Nanobody design against a DUF4286 family protein from Porphyromonas gingivalis

Target sequence: MVLYNITWVTEAAVEETLIDYLRSTFIPSVVSDGSMHSPALHRIEKGAQEEGVSLALHFFADQSTDIDEYWCGPGAKHIATLIGKFGNRVMGFATTMRRIEL

Starting nanobody (VHH): QVQLVESGGGLVQPGGSLRLSCAASGFTFSSNSMNWYRQVPGQGLEWVTSIFTDGRTLYADSVKGRFTVSRDNPKSTVSLQMNSLKPEDTGVYYCMALHRGPYITTHWGQGTQVTVSS

The site combines a helical stretch of the target, roughly Ile67 to Ile83 with a short loop at Gly73 and Pro74, and the neighbouring β-strands. In the starting design, the binder's CDR1, CDR2 and framework face the helical stretch, while CDR3 reaches across to target strand residues Gly92 to Thr96. Numbering is sequential along each chain and follows no antibody scheme.

All structures and outcomes here are model predictions, not experimental results. Each candidate adds mutations to the reference, the best design so far, and is compared with it.

1. As a result of p.Ser50Ile/p.Phe52Ile, much predicted affinity is lost, and the starting design remains the reference. In CDR2, Ser50 only grazes target Cys72 and Gly73, while Phe52 rests on target Glu69 and Cys72. The binder shifts, bringing Ile50 against the target's Ala76 and Ile52 against its Cys72 and Gly73. Binder Asn35 and Tyr37 lose hydrogen bonds to the target backbone at Cys72, Gly73 and Lys77, though Tyr37 finds one at Ala80. The branched side chains may not fit the original pose, but neither can be blamed individually.

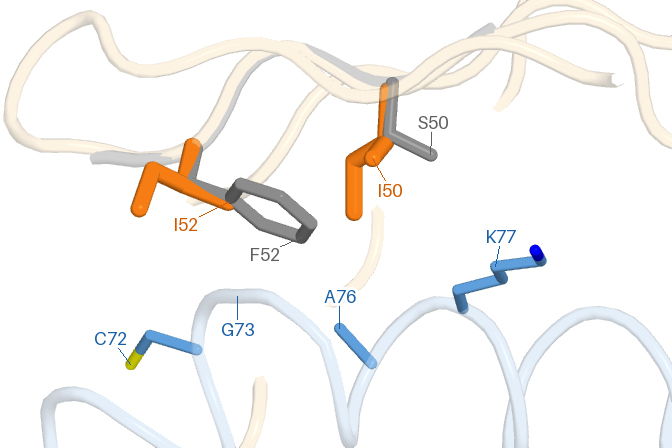
The p.Ser50Ile/p.Phe52Ile site near target Cys72, Gly73, Ala76 and Lys77, with the old binder laid onto the new pose, old side chains in gray, new ones in orange and target residues in blue. Throughout, dashed lines are the polar contacts of just the one model drawn; the discussion ignores those that don't recur across predictions.

2. If the binder takes on p.Pro102Ile, its engagement with the target will likely be preserved. In CDR3, Pro102 forms a backbone hydrogen bond with target Ala94, whereas Ile102 leans on target Phe93. Binder Ile104 gains contact with target Ile79, and binder Ser33 loses its hydrogen bond to target Cys72. The gains and losses seem to cancel, and the mutation is not kept.

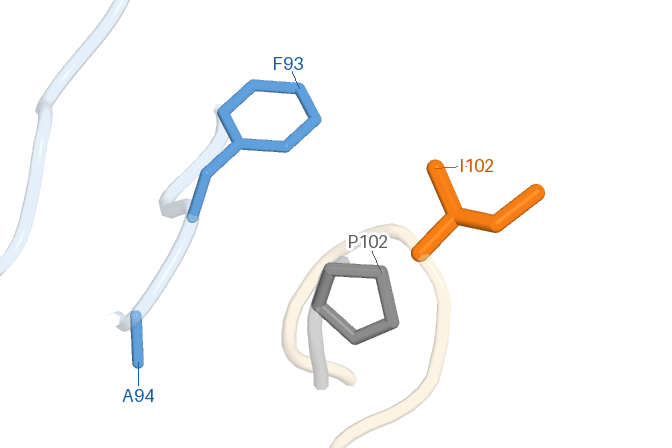
The p.Pro102Ile site with target Phe93 and Ala94.

3. With p.Met96Glu, predicted binding weakens sharply, and the reference stands. Met96, at the base of CDR3, lies against target Ala76. The mutant cannot be placed reliably on the target, so its contacts are unknown. A likely cause is the cost of burying a carboxylate against a methyl group, which offers neither a countercharge nor a hydrogen bond.

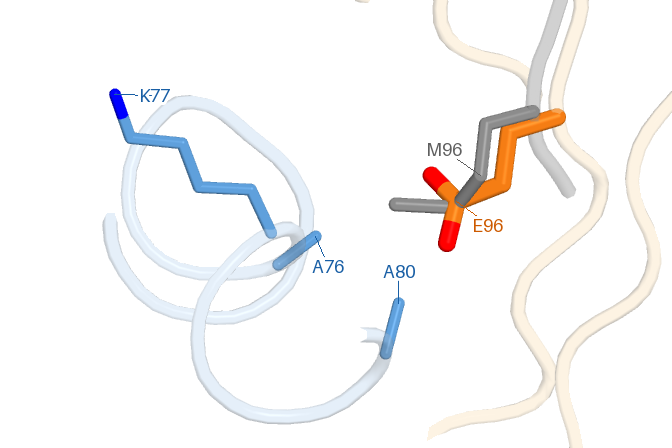
The p.Met96Glu site with target Ala76, Lys77 and Ala80.

4. Variant p.Gly101Ile has higher predicted affinity and becomes the reference. Neither glycine nor isoleucine makes a steady target contact at this CDR3 position. Elsewhere, binder Leu98 gains target Ile79, while binder Ser33, Trp47 and Phe52 lose contacts around target Cys72 and Gly73. These changes do not explain the gain, although replacing glycine may restrict the loop to more useful shapes.

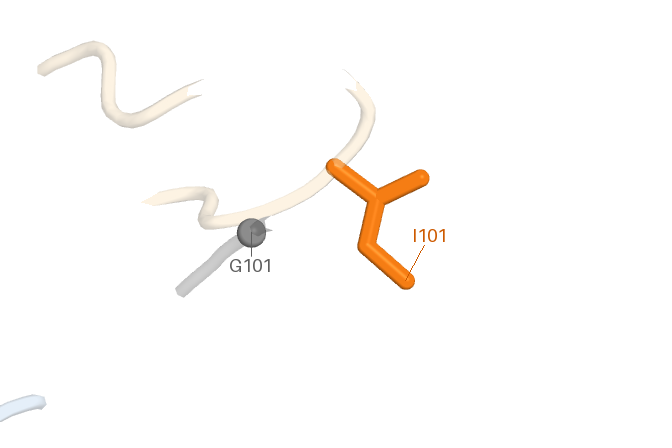
The p.Gly101Ile site, with no target residue close enough to be drawn.

5. As a result of p.Leu98Ile/p.Thr106Val, predicted affinity is gained, and both CDR3 mutations enter the reference. Ile98 keeps the leucine's contacts with target Ala76 and Ile79 and adds Cys72. Val106 sits on target Ala80 as the threonine does, but with a methyl in place of the hydroxyl. Binder Ile104 also reaches target Ile83. Both changes plausibly suit this nonpolar helical face, though their contributions cannot be separated.

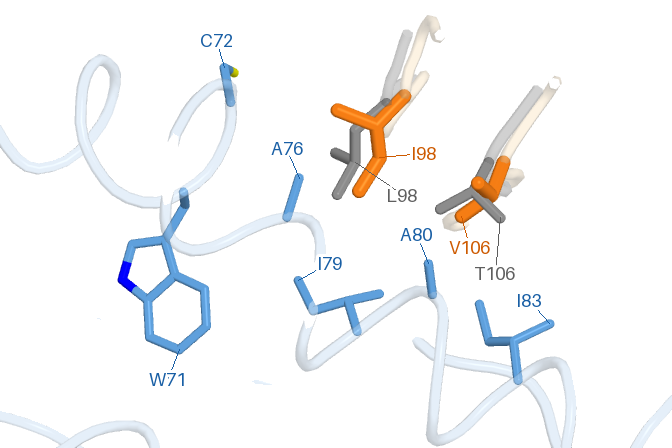
The p.Leu98Ile/p.Thr106Val sites with target Trp71, Cys72, Ala76, Ile79, Ala80 and Ile83.

6. If the binder takes on p.Arg100Ile, its engagement will likely stay about the same, so the reference is unchanged. Arg100 in CDR3 forms a salt bridge with target Asp68. Ile100 instead nestles against target Tyr4, Trp71 and Cys72, and binder Ile101 now touches target Tyr4 and Ala94. However, binder Arg56 loses its salt bridge to target Asp66, and binder Ile98 and Ile104 lose target Ile79 and Ile83, respectively. The new hydrophobic contacts apparently just repay these losses.

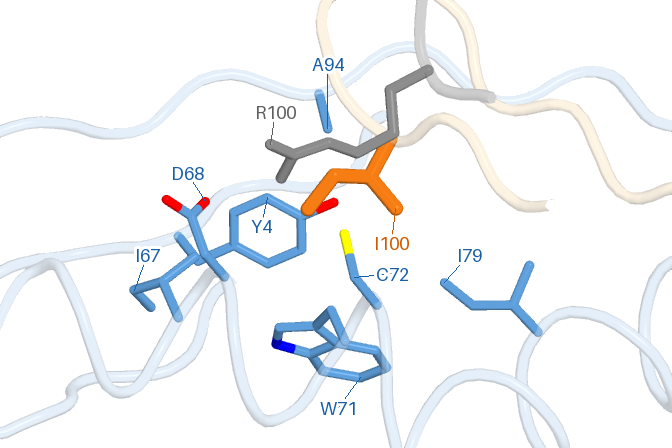
The p.Arg100Ile site with target residues including Tyr4, Asp68, Trp71 and Cys72.

7. With p.Phe52Gly/p.Tyr103Gly, modelled binding weakens greatly, and neither mutation is kept. Gly52 has no steady contact where the phenylalanine covers target Glu69, and binder Arg56 also stops lying against that residue. In CDR3, Tyr103 rests on target Met91 and Phe93, whereas Gly103 only brushes the target's Gly92 and Phe93. Removing both rings probably sacrifices buried surface and loosens the loops, but the share of each is unknown.

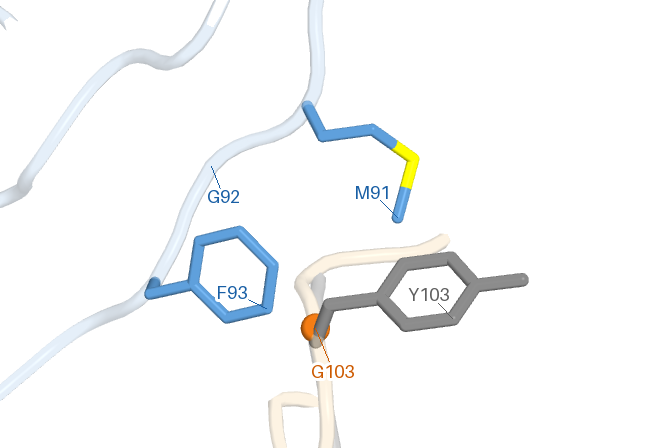
The p.Tyr103Gly site with target Met91, Gly92 and Phe93.

8. Variant p.Arg100Lys/p.Tyr103His has predicted affinity similar to the reference and is not carried forward. Lys100 keeps the positive charge but not the salt bridge to target Asp68, and makes only glancing contacts. His103 retains the tyrosine's contacts with target Met91 and Phe93. Unless the effects offset each other, this suggests that the salt bridge is dispensable and that a smaller ring suffices at binder position 103.

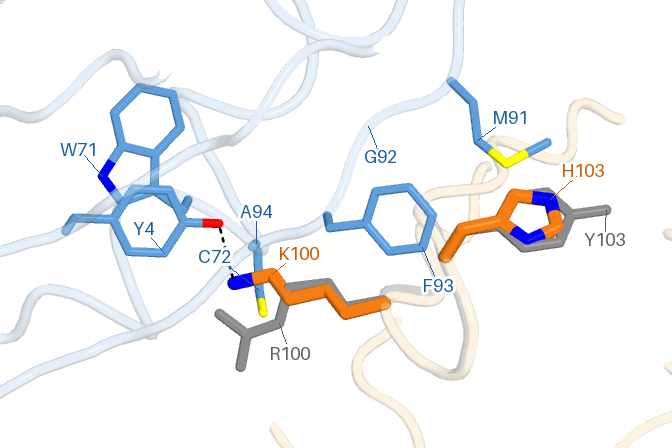
The p.Arg100Lys/p.Tyr103His sites with target residues including Tyr4, Trp71, Met91 and Phe93.

9. As a result of p.Ile98Phe/p.Pro102Trp, a great deal of predicted affinity is lost, and the reference stands. Phe98 adds target Trp71 to the isoleucine's partners, Cys72, Ala76 and Ile79. Where Pro102 now only skims target Phe93, Trp102 touches target Thr95 and makes a backbone hydrogen bond with Ala94. Binder Arg56 swaps its salt bridge from target Asp66 to Asp68, and binder Ile104 loses target Ile83. Despite their added contacts, the large rings may strain the fit of CDR3.

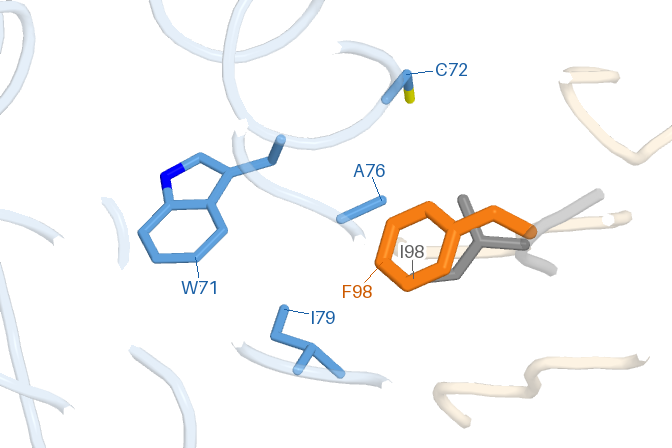
The p.Ile98Phe site with target Trp71, Cys72, Ala76 and Ile79.

10. If the binder takes on p.Phe52Leu/p.Ile98Phe, its engagement will likely be severely impaired, so neither is adopted. Leu52 touches target Asp68 and Cys72 as well as the phenylalanine's partner, Glu69. Phe98 meets the same target residues as Ile98. Binder Asn35 and Tyr37 lose their hydrogen bonds to the target backbone at Cys72 and Gly73, although binder Ser33 gains one. The pair may disturb how the binder sits on this loop.

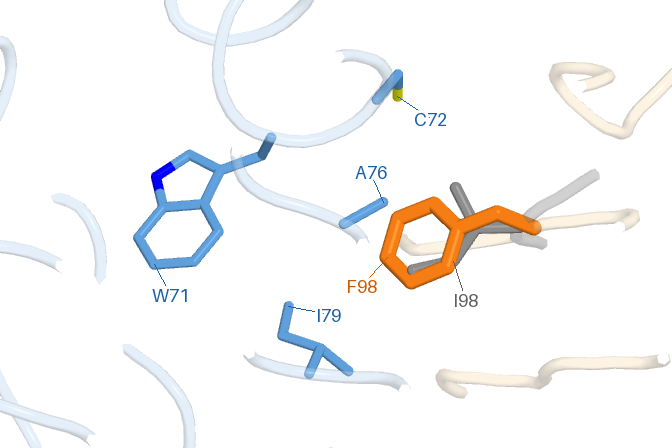
The p.Ile98Phe site in the double mutant, with target Trp71, Cys72, Ala76 and Ile79.

11. With p.Ile98Phe alone, predicted binding weakens, and Ile98 stays. The ring still contacts target Cys72, Ala76 and Ile79, and binder Ser33 gains a hydrogen bond to the target's Cys72 backbone, so the contacts do not explain the loss. Phenylalanine is probably too bulky or too flat for this spot. The drop is smaller than in candidates 9 and 10, suggesting that their other mutations add to the damage in those combinations.

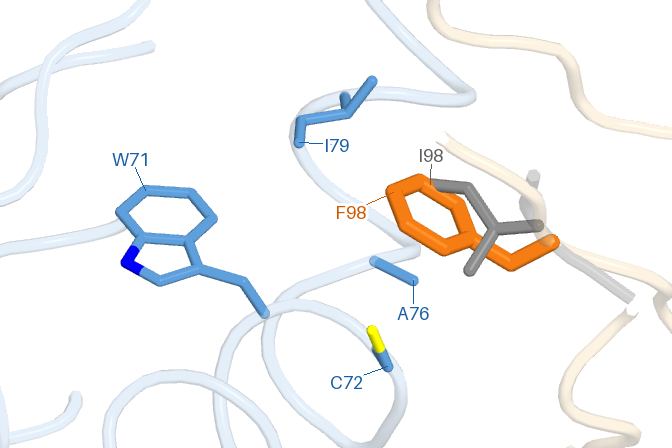
The single p.Ile98Phe mutation with target Trp71, Cys72, Ala76 and Ile79.

12. Variant p.Arg100Ile/p.Pro102Gly has higher predicted affinity and becomes the reference. Ile100 again trades the salt bridge to target Asp68 for contacts with Tyr4, Trp71 and Cys72, and now its backbone also hydrogen-bonds to Tyr4. Gly102 replaces the proline's faint touch on target Phe93 with a backbone hydrogen bond to Ala94. Binder Ile101 gains target Tyr4, while binder Arg56 again loses target Asp66. Since p.Arg100Ile alone is neutral in candidate 6, the glycine appears to matter, perhaps by letting the loop settle against the strands. Whether it would help without Ile100 is untested.

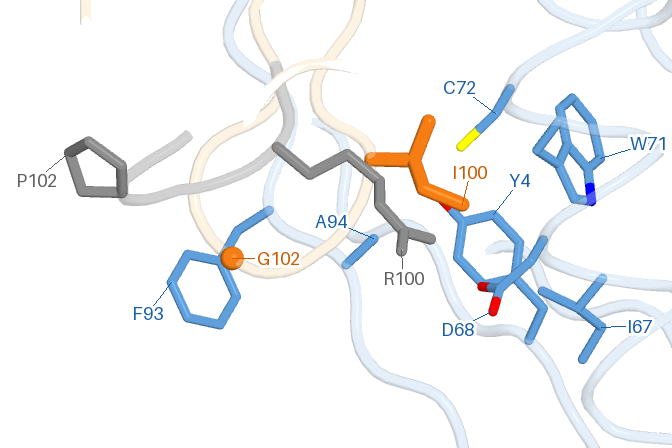
The p.Arg100Ile/p.Pro102Gly sites with target residues including Tyr4, Trp71, Cys72, Phe93 and Ala94.

13. As a result of p.Gly102Leu, predicted affinity is lost, and the glycine is retained. Leu102 keeps the backbone hydrogen bond with target Ala94 and adds contact with Phe93. Its neighbours suffer, however: binder Ile100 loses its hydrogen bond to target Tyr4 and its contact with Trp71, and binder Ile101 also leaves target Tyr4. Like isoleucine in candidate 2, leucine reaches target Phe93 without net benefit. Glycine's backbone freedom seems more valuable here.

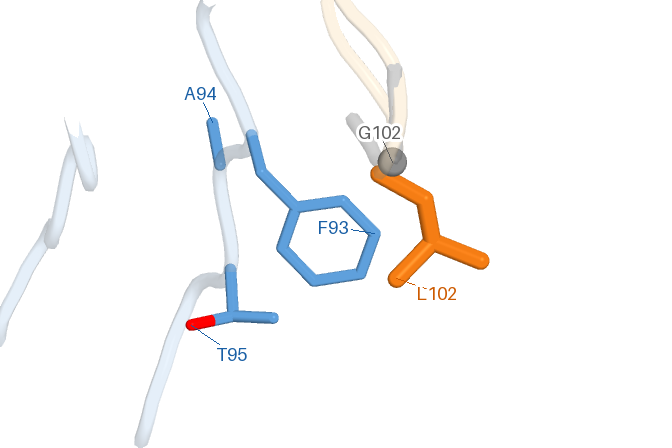
The p.Gly102Leu site with target Phe93, Ala94 and Thr95.

14. If the binder takes on p.Phe52Val/p.Ile104Glu, its engagement will likely be greatly impaired, and the reference stands. Val52 keeps target Cys72 but no longer reaches Glu69. In CDR3, Ile104 lies on target Ile6, Gly92 and Ala94 and forms a backbone hydrogen bond with Gly92. Glu104 gives up all of this and touches only target Met91, while binder Ile100 and Ile101 lose side-chain contact with target Tyr4. A charge on this nonpolar patch plausibly dislodges CDR3, though the valine may also contribute.

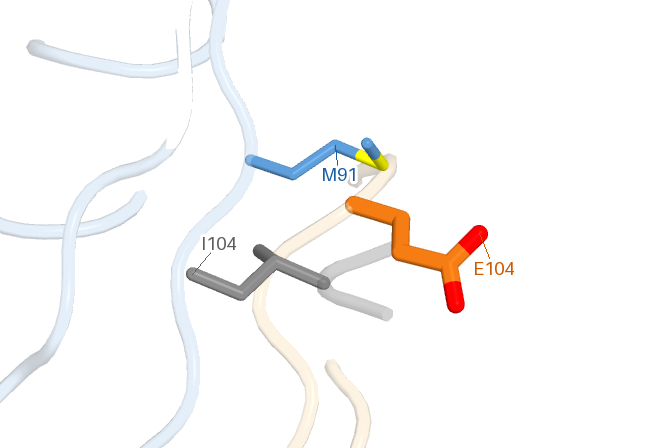
The p.Ile104Glu site with target Met91, with the old binder laid onto the new pose.

15. With p.Leu58Phe/p.Ile100Gly, computed binding weakens, and neither mutation is kept. In CDR2, Phe58 rests on target Glu69 just as the leucine does, while binder Arg56 moves its salt bridge from target Glu69 to Asp66. Gly100 keeps the backbone hydrogen bond to target Tyr4 but has no side chain to cover Tyr4, Trp71 and Cys72. Binder Ile101 loses target Tyr4 too. The uncovered aromatic patch is a plausible cause, although the mutations are not tested separately.

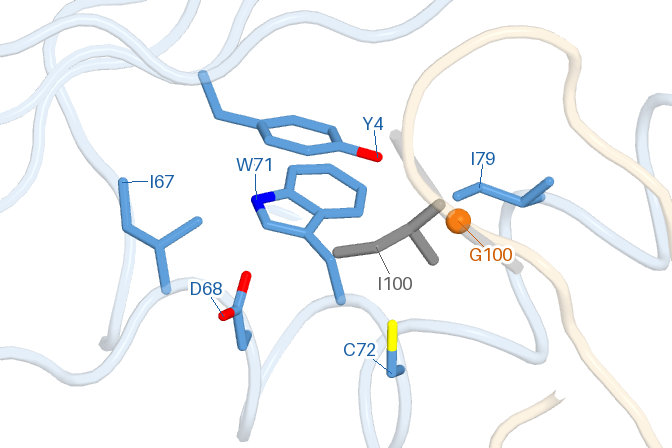
The p.Ile100Gly site with target residues including Tyr4, Trp71 and Cys72.

16. Variant p.Phe52Leu/p.Arg56Tyr has predicted affinity similar to the reference and is not adopted. Leu52 keeps target Cys72 and exchanges Glu69 for Asp68. In the same CDR2 loop, Tyr56 lies against target Glu69 in place of the arginine's salt bridge. Neither the original ring nor the charge therefore seems essential, though the tyrosine may be compensating for the smaller leucine.

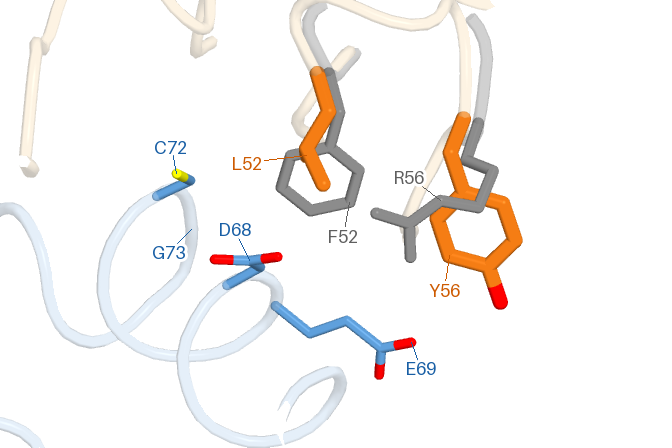
The p.Phe52Leu/p.Arg56Tyr sites with target Asp68, Glu69, Cys72 and Gly73.

The best design overall is candidate 12, carrying p.Leu98Ile/p.Arg100Ile/p.Gly101Ile/p.Pro102Gly/p.Thr106Val, all in CDR3. Its predicted binding is far better than that of the starting design, and its interface is modelled with confidence.

Final sequence: QVQLVESGGGLVQPGGSLRLSCAASGFTFSSNSMNWYRQVPGQGLEWVTSIFTDGRTLYADSVKGRFTVSRDNPKSTVSLQMNSLKPEDTGVYYCMAIHIIGYITVHWGQGTQVTVSS

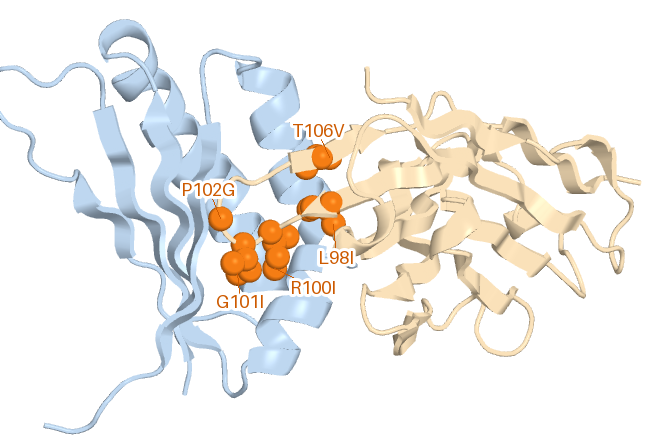
The whole final complex, with the target in pale blue, the binder in pale orange and side chains that differ from the start as orange spheres.

Against this target, the predictions favor a largely nonpolar CDR3 spanning the helices and strands. On the helical side, binder Met96, Ile98 and Val106 cover target Cys72, Ala76, Ile79 and Ala80. Toward the strands, binder Ile100 and Ile101 meet target Tyr4, with Ile100 also reaching Trp71, and binder Ile104 covers target Ile6 and Ala94. Glycine at binder position 102 accompanies backbone pairing with the target strand at Gly92 and Ala94, while a ring at binder position 103, tyrosine or possibly histidine, rests on target Met91 and Phe93.

Outside CDR3, the favored designs keep the hydrogen bonds from binder Asn35 and Tyr37 to the target backbone around Cys72 to Lys77, and a sizeable hydrophobic side chain at binder position 52. Salt bridges to the target's acidic residues appear replaceable. The predictions disfavor glutamate at binder position 96, phenylalanine at 98 and leucine in place of Gly102. On the weaker evidence of paired mutations, they also disfavor glutamate at 104, glycine at 100 or 103, and glycine or a β-branched residue at 52.